# Editing a nanobody against an MftR C-terminal domain

Target, an MftR C-terminal domain-containing protein from Microbacteriaceae: MHAAGTYFDRDKRPFSRARQTIIEADPALQERELGKLATLKIHLGALLRDRGVPEPAATIAAETAVTVFHLTFQRWIAPGEERSFEDIASERLDALASLVHPVR

Starting nanobody, numbered sequentially like the target: DVQLVESGGGLVHPGGSLRLSCAASGRTSSLLLVGWFRQAPGKDREFVAAIYWGGGTAYYADSVQGRFTISRDNDKNSVYLQMNSLKPEDTAVYYCAADDPRRGPFAGALDLYWGRGTQVTVSS

Structure prediction before any mutation:
């Protein structure tokens, strides 16, 4: 999560918004973008397994991380959004943690 | 697999004009968005302008809107930045950048090809 945040400098946000406008107008480009997310999930899962994370935890963690990233990106490029990628990501992670917090 | 080469930088007086060029070579047919960023000494890099490679729609930072014009020459695989009414605050190294959506995940828009940059100096 922290490493992904370093790719999302606020100076790139206008470029990313323009890019997203183009993608949203073209279903073939949308499908290509979804395929790239699927590839990222596979790569991250493999990385976690290489570091000793066992299944099913490696797959669950990879899927969750990419989902949080995707939701963060969608908010980050939304019209009028000026918060950093890291701040938006932290909000999403807090929401997730609230859902899975153990009952005492 | 895509190379970007900037040219056209130089020294100009306030109120003057320069035209920057970015020549793209290699696997350019898949490019989606090509544009310009700039970085002044000691400052963060900032977005300047971008153009849809396929359709020609242009996008501008507020600070350059109305003064800069981005365009594409299909025959020359080149993108141009016409900079008019230049101000001392426009002084920076200008970088060409290109998005190839075949390179990575959604965040791949941020894994851009970059040129080496061309210096623009606006001195009073």
């Amino acid at each position: 999560m922290h490493a992904a945040g370093t790719y999302f400098d606020r100076d790139k946000r206008p470029f990313s918004r323009a890019r997203q406008t183009i993608i949203e107008a073209d279903p073939a480009l949308q499908e290509r973008e979804l395929g790239k997310l699927a590839t990222l999930k596979i790569h991250l899962g493999a990385l976690l397994r290489d570091r000793g994370v066992p299944e099913p935890a490696a797959t669950i963690a990879a899927e969750t991380a990419v989902t949080v990233f995707h939701l963060t990106f969608q908010r980050w490029i939304a019209p009028g959004e000026e918060r950093s990628f890291e701040d938006i990501a932290s909000e999403r992670l807090d929401a997730l943690a609230s859902l899975v917090h153990p009952v005492r | 697999d895509v190379q970007l080469v900037e040219s056209g930088g130089g020294l100009v007086h306030p109120g003057g004009s320069l035209r920057l060029s970015c020549a793209a070579s290699g696997r350019t047919s898949s490019l989606l968005l090509v544009g310009w960023f700039r970085q002044a000494p000691g400052k963060d890099r900032e977005f300047v302008a971008a153009i849809y490679w396929g359709g020609g729609t242009a996008y501008y930072a507020d600070s350059v809107q109305g003064r800069f014009t981005i365009s594409r020459d299909n025959d020359k695989n080149s993108v141009y930045l016409q900079m008019n009414s230049l101000k001392p605050e426009d002084t920076a190294v200008y970088y060409c950048a290109a998005d190839d959506p075949r390179r990575g995940p959604f965040a791949g828009a941020l894994d851009l090809y970059w040129g080496r940059g061309t210096q623009v100096t606006v001195s009073s």

All structures and binding outcomes here came from prediction rather than experiment.

## 1. D99N and L112F

The D99N/L112F candidate was predicted to bind far worse than the starting design. In the binder's CDR3, D99 had formed a salt bridge with target R19, and L112 had rested against target F15. No reliable pose emerged. Asparagine lacks aspartate's charge, a plausible cause, though the edits were not separated.

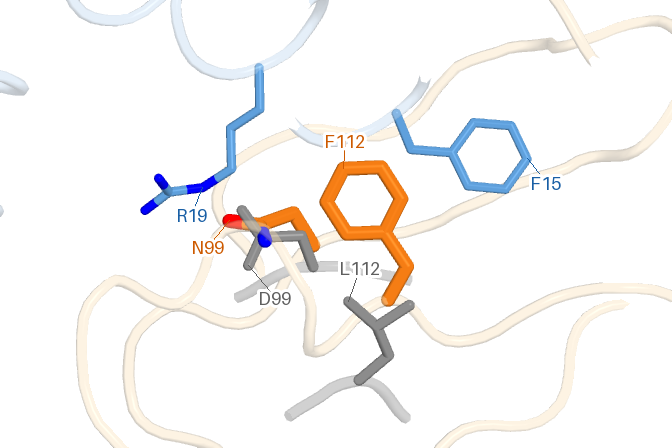
D99N and L112F with target F15 and R19, showing old side chains in gray, new ones in orange and target residues in blue. Each close-up shows one of several predicted models, with close polar atoms joined by dashes; some don't hold up in repeat predictions, and the text doesn't count them.

## 2. G35V and Y52F

With G35V and Y52F in place, predicted binding was far weaker. G35 in CDR1 had grazed target F15, while Y52 in CDR2 had lain against target I22. The candidate had no dependable pose, so crowding by valine and loss of the tyrosine hydroxyl remained only possible explanations.

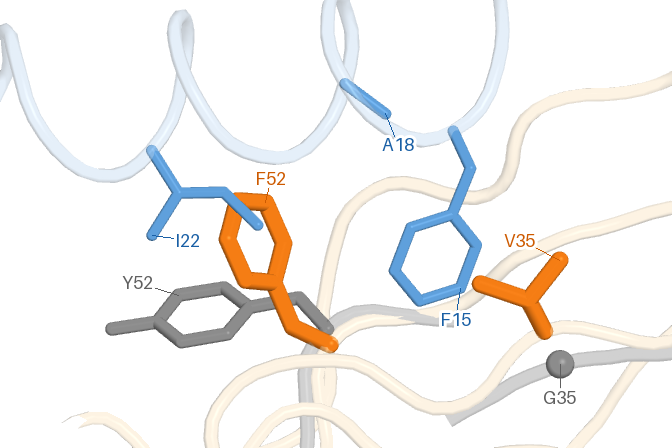
G35V and Y52F laid onto the earlier pose, with target F15, A18 and I22.

## 3. A50R and F106Y

Given A50R and F106Y, the candidate was expected to fall far short of the working design. A50 in CDR2 had touched target F15, and F106 in CDR3 had met target L37 and H70. The binder could not be placed reliably, perhaps because a long, charged arginine suited the nonpolar site poorly.

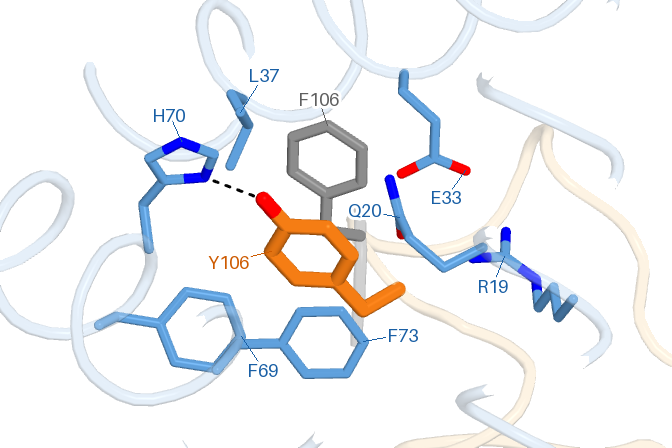
F106Y with target residues including L37, F69 and H70.

## 4. A50I and G108Y

The A50I/G108Y candidate was predicted to bind better and became the working design. I50 kept the contact with target F15 and added A18. In CDR3, G108 had made no lasting contact, whereas Y108 nestled among target F8, Q20, L37, F69, H70 and F73 and hydrogen-bonded to H70. The pose shifted, and binder G104 lost its backbone hydrogen bond to target K36. Burying more nonpolar surface probably outweighed that loss.

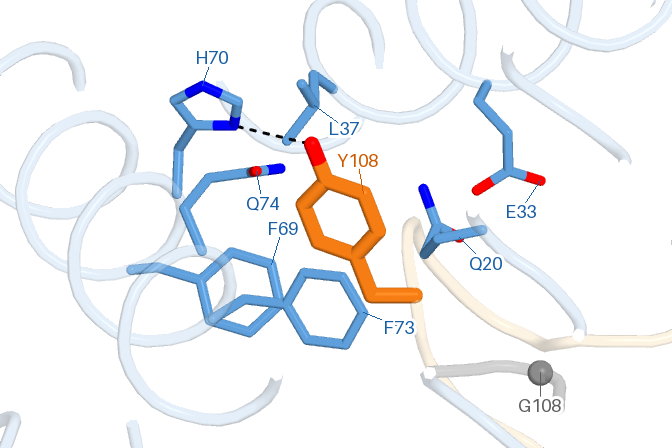
G108Y with target residues including L37, F69, H70 and F73, the old binder laid onto the new pose.

## 5. Y108F, L110D and D111I

With Y108F, L110D and D111I in CDR3, predicted binding was far weaker, and no credible pose remained. Y108 had occupied the aromatic pocket, L110 had covered target K12, F15, S16 and R19, and D111 had touched target Y7. Placing a charge against F15 may have been costly, but the three effects could not be disentangled.

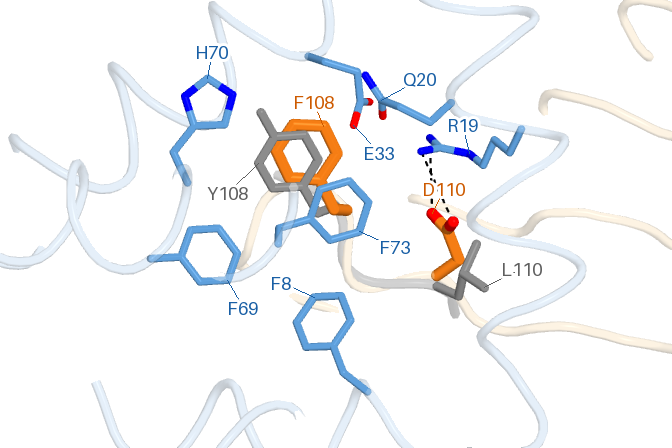
Y108F and L110D with target residues including F8, R19, H70 and F73.

## 6. Y108D and D111G

Given Y108D and D111G, the candidate was expected to fall well below the working design. It found no trustworthy pose. A short, charged aspartate seemed a poor substitute for the ring amid target F8, F69 and F73, and glycine removed the side chain beside target Y7.

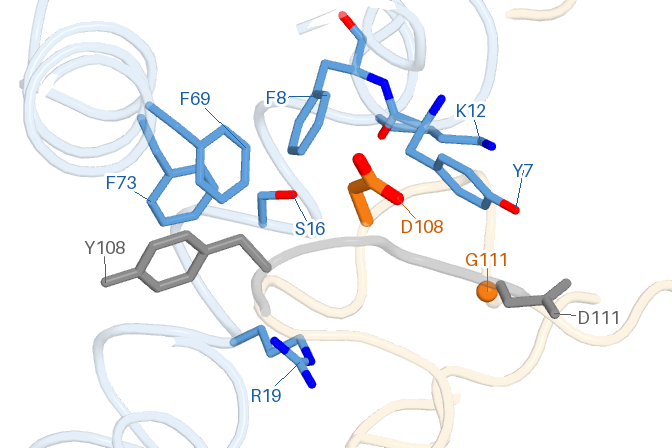
Y108D and D111G laid onto the earlier pose, with target residues including Y7, F8, F69 and F73.

## 7. L33M, Y59Q and L112F

The L33M/Y59Q/L112F candidate was predicted to bind better, and all three edits were carried forward. M33 in CDR1 retained target R19 and I22 while exchanging F15 for I23. In CDR2, Y59 had met only target A18, but Q59 also reached T21 and I22. F112 added target K12 to F15. Flexible methionine and glutamine may have followed this helix more closely.

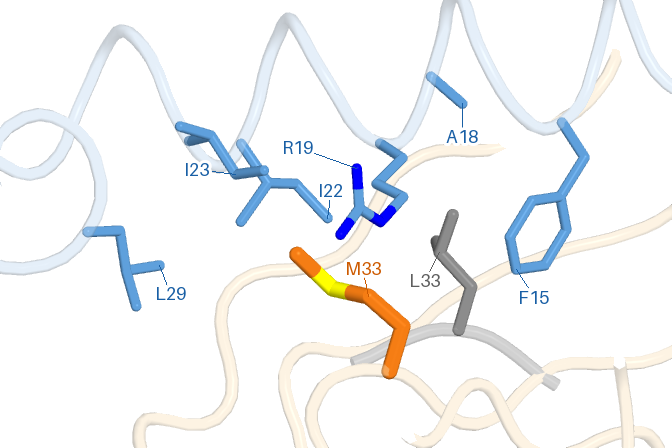
L33M with target F15, A18, R19, I22, I23 and L29.

## 8. I50L and P105L

With I50L and P105L in place, predicted binding was weaker. L50 added target A18 and I22 to F15 and R19. In CDR3, however, P105 had sat against target Y7, which L105 only brushed. Binder P101 lost its backbone hydrogen bond to target K36, and F106 and Y108 left target F8. Removing proline may have loosened the loop.

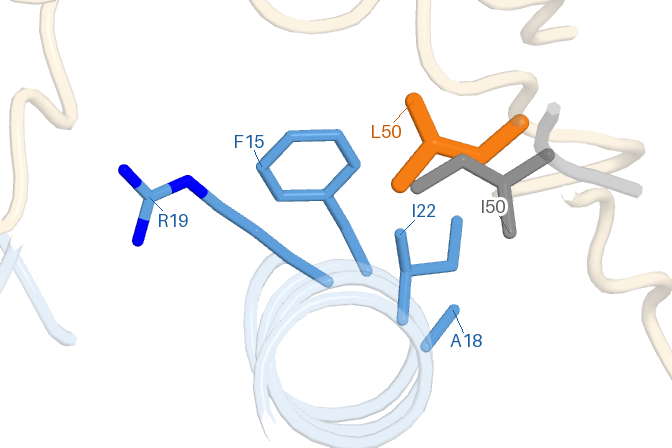
I50L with target F15, A18, R19 and I22.

## 9. P101T, F106Y and Y108L

Given P101T, F106Y and Y108L, the candidate was expected to trail the working design. T101 lacked P101's backbone hydrogen bond to target K36, and L108 kept only target F8 and F69. In a shifted pose, Y106 took over much of the pocket, hydrogen-bonding to target E33, H70 and Q74. This rearrangement apparently did not repay the losses.

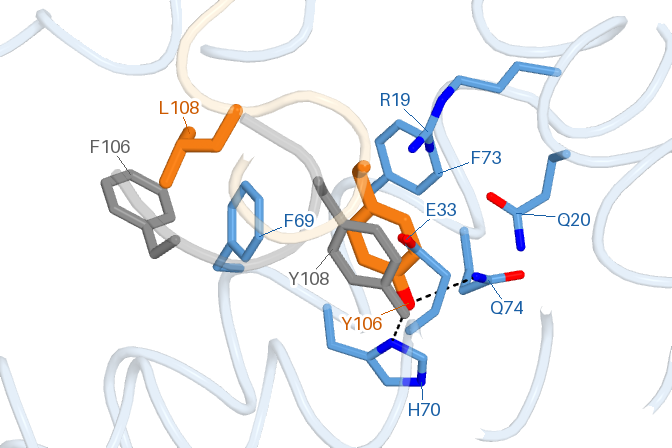
F106Y and Y108L with target residues including F69, H70, F73 and Q74, the old binder laid onto the new pose.

## 10. D99E and F112L

The D99E/F112L candidate was predicted to bind better and replaced the working design. E99 preserved the salt bridge to target R19 but lost contact with F15. The restored L112 kept target F15 and gave up K12. These contacts did not explain the improvement.

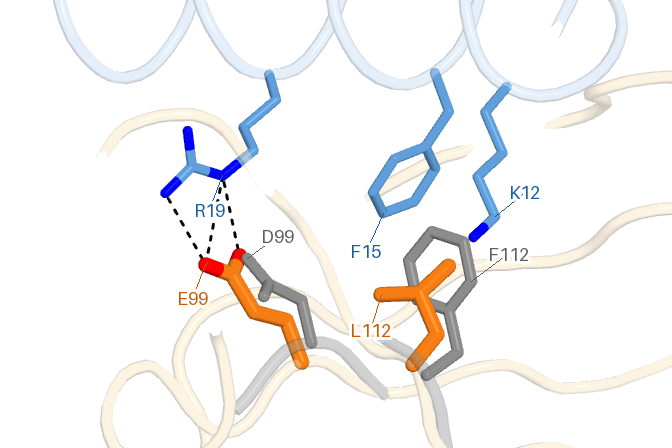
D99E and F112L with target K12, F15 and R19.

## 11. E99D and F106V

With E99D and F106V in place, predicted binding was about the same, and neither edit was kept. Either acid paired with target R19. V106 retained target L40 and F69 but lost A3 and F8, while binder A109 picked up F8. A ring at 106 therefore seemed dispensable.

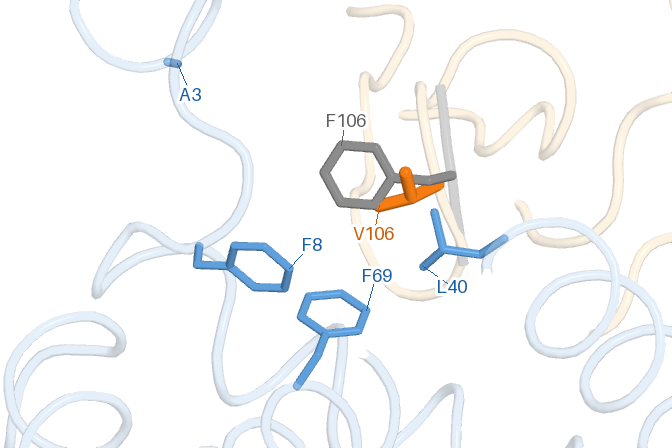
F106V with target A3, F8, L40 and F69.

## 12. G104A, Y108F and L110W

Given G104A, Y108F and L110W, the candidate was expected to roughly equal the working design, which stayed. A104 lost glycine's faint contact with target K36. F108 filled the pocket without the hydrogen bond to target H70, and its backbone bonded to target E33. W110 still covered target F15 and R19, trading a backbone hydrogen bond to K12 for a bond to S16. The ring at 108 appeared more important than its hydroxyl.

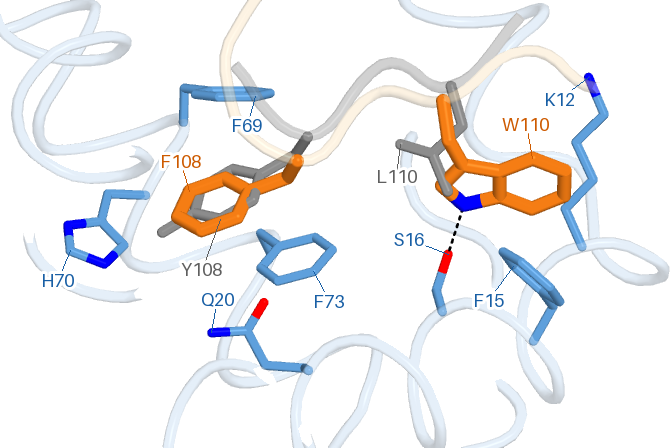
Y108F and L110W with target residues including F15, S16, H70 and F73.

## 13. L32Y and F106L

The L32Y/F106L candidate was predicted to bind about as well and was not adopted. In CDR1, L32 had skimmed target R19 and L29, whereas Y32 leaned on L29 and R32 and hydrogen-bonded to E33. L106 surrendered phenylalanine's contacts, merely grazing target Y7 and L40. Gains and losses may have balanced.

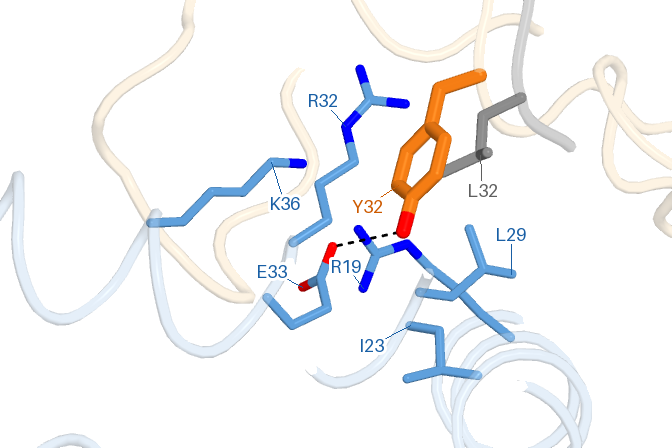
L32Y with target residues including L29, R32 and E33.

## 14. E99D and Y108G

With E99D and Y108G in place, predicted binding was far weaker. D99 kept the salt bridge to target R19, but G108 vacated the pocket. The pose shifted, bringing binder F106 against target L37 and H70. Since E99D had been tolerated in candidate 11, the missing ring was the likelier cause.

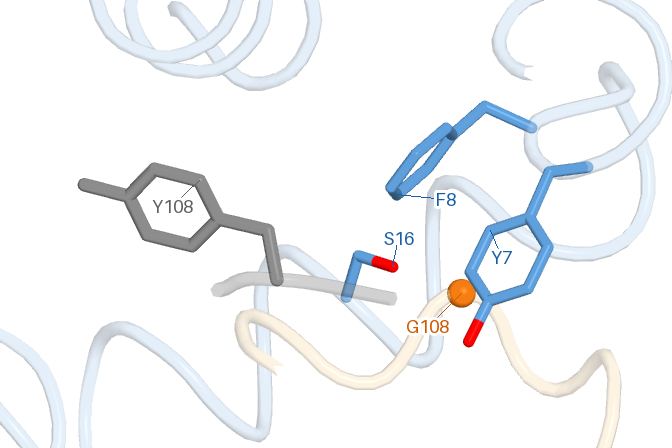
Y108G with target Y7, F8 and S16, the old binder laid onto the new pose.

## 15. I50A and P105Y

Given I50A and P105Y, the candidate was expected to fall far short of the working design. I50 had spanned target F15, A18, R19 and I22, but A50 reached only F15. Y105 scarcely met target Y7, unlike proline, and binder Q59 lost target T21 and I22. Both thinner packing and an altered loop could have contributed.

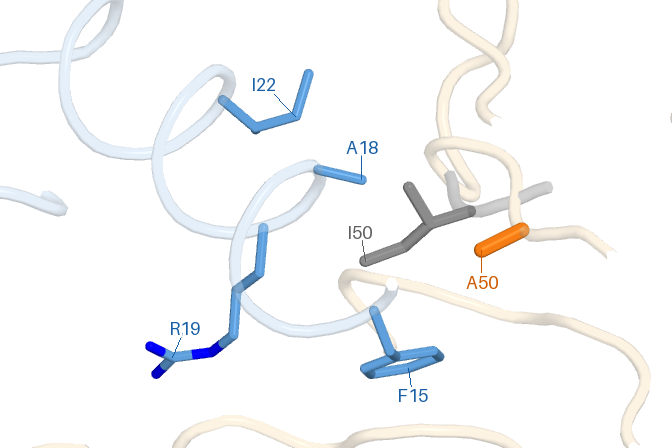
I50A with target F15, A18, R19 and I22.

## 16. P105G and Y108P

The P105G/Y108P candidate was predicted to bind worse. G105 left target Y7, and P108 touched only target R19 instead of filling the pocket. Binder P101 and A107 also lost their hold on target K36. Moving the proline probably reshaped CDR3, besides removing its aromatic anchor.

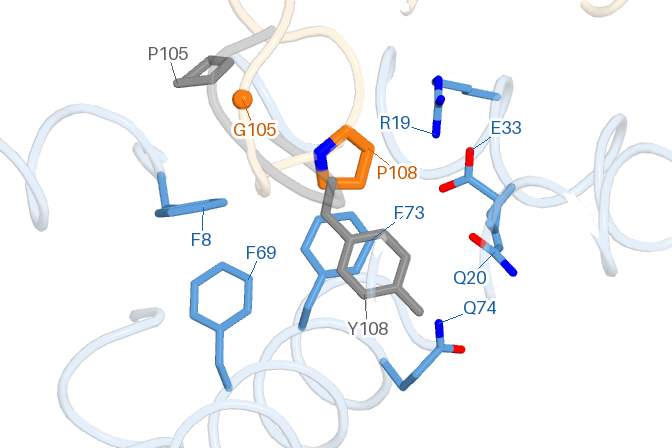
P105G and Y108P with target residues including F8, R19, F69 and F73.

## The final design

Candidate 10 was the best overall, carrying L33M, A50I, Y59Q, D99E and G108Y. It was predicted to bind far better than the start, with moderate confidence in its modelled interface.

Final sequence: DVQLVESGGGLVHPGGSLRLSCAASGRTSSLLMVGWFRQAPGKDREFVAIIYWGGGTAQYADSVQGRFTISRDNDKNSVYLQMNSLKPEDTAVYYCAAEDPRRGPFAYALDLYWGRGTQVTVSS

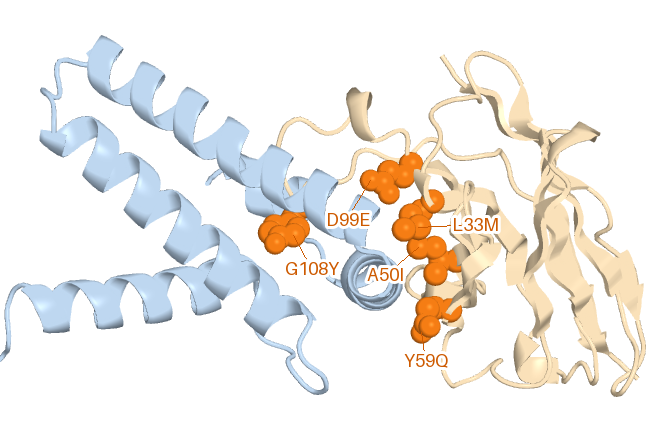
The final complex, with the target pale blue, the binder pale orange and side chains differing from the start as orange spheres.

## What the predictions favored

Although edits were always tested in combination, the predictions favored an aromatic ring at binder position 108, in the pocket lined by target F8, L37, F69, H70 and F73. Tyrosine or phenylalanine served, whereas candidates with aspartate, glycine, leucine or proline fared worse.

Along the target helix bearing F15, A18, R19 and I22, they favored binder I50, accompanied by M33 and Q59, with an acid at 99 to pair with target R19. They also favored a large hydrophobic residue at binder 110 and proline at 105, beside target Y7. Binder position 106 was more forgiving.

The edits to avoid, judging by the poorest predictions, were those that emptied the aromatic pocket, neutralized binder position 99, shrank 50, or placed a charge at 50 or 110 against target F15.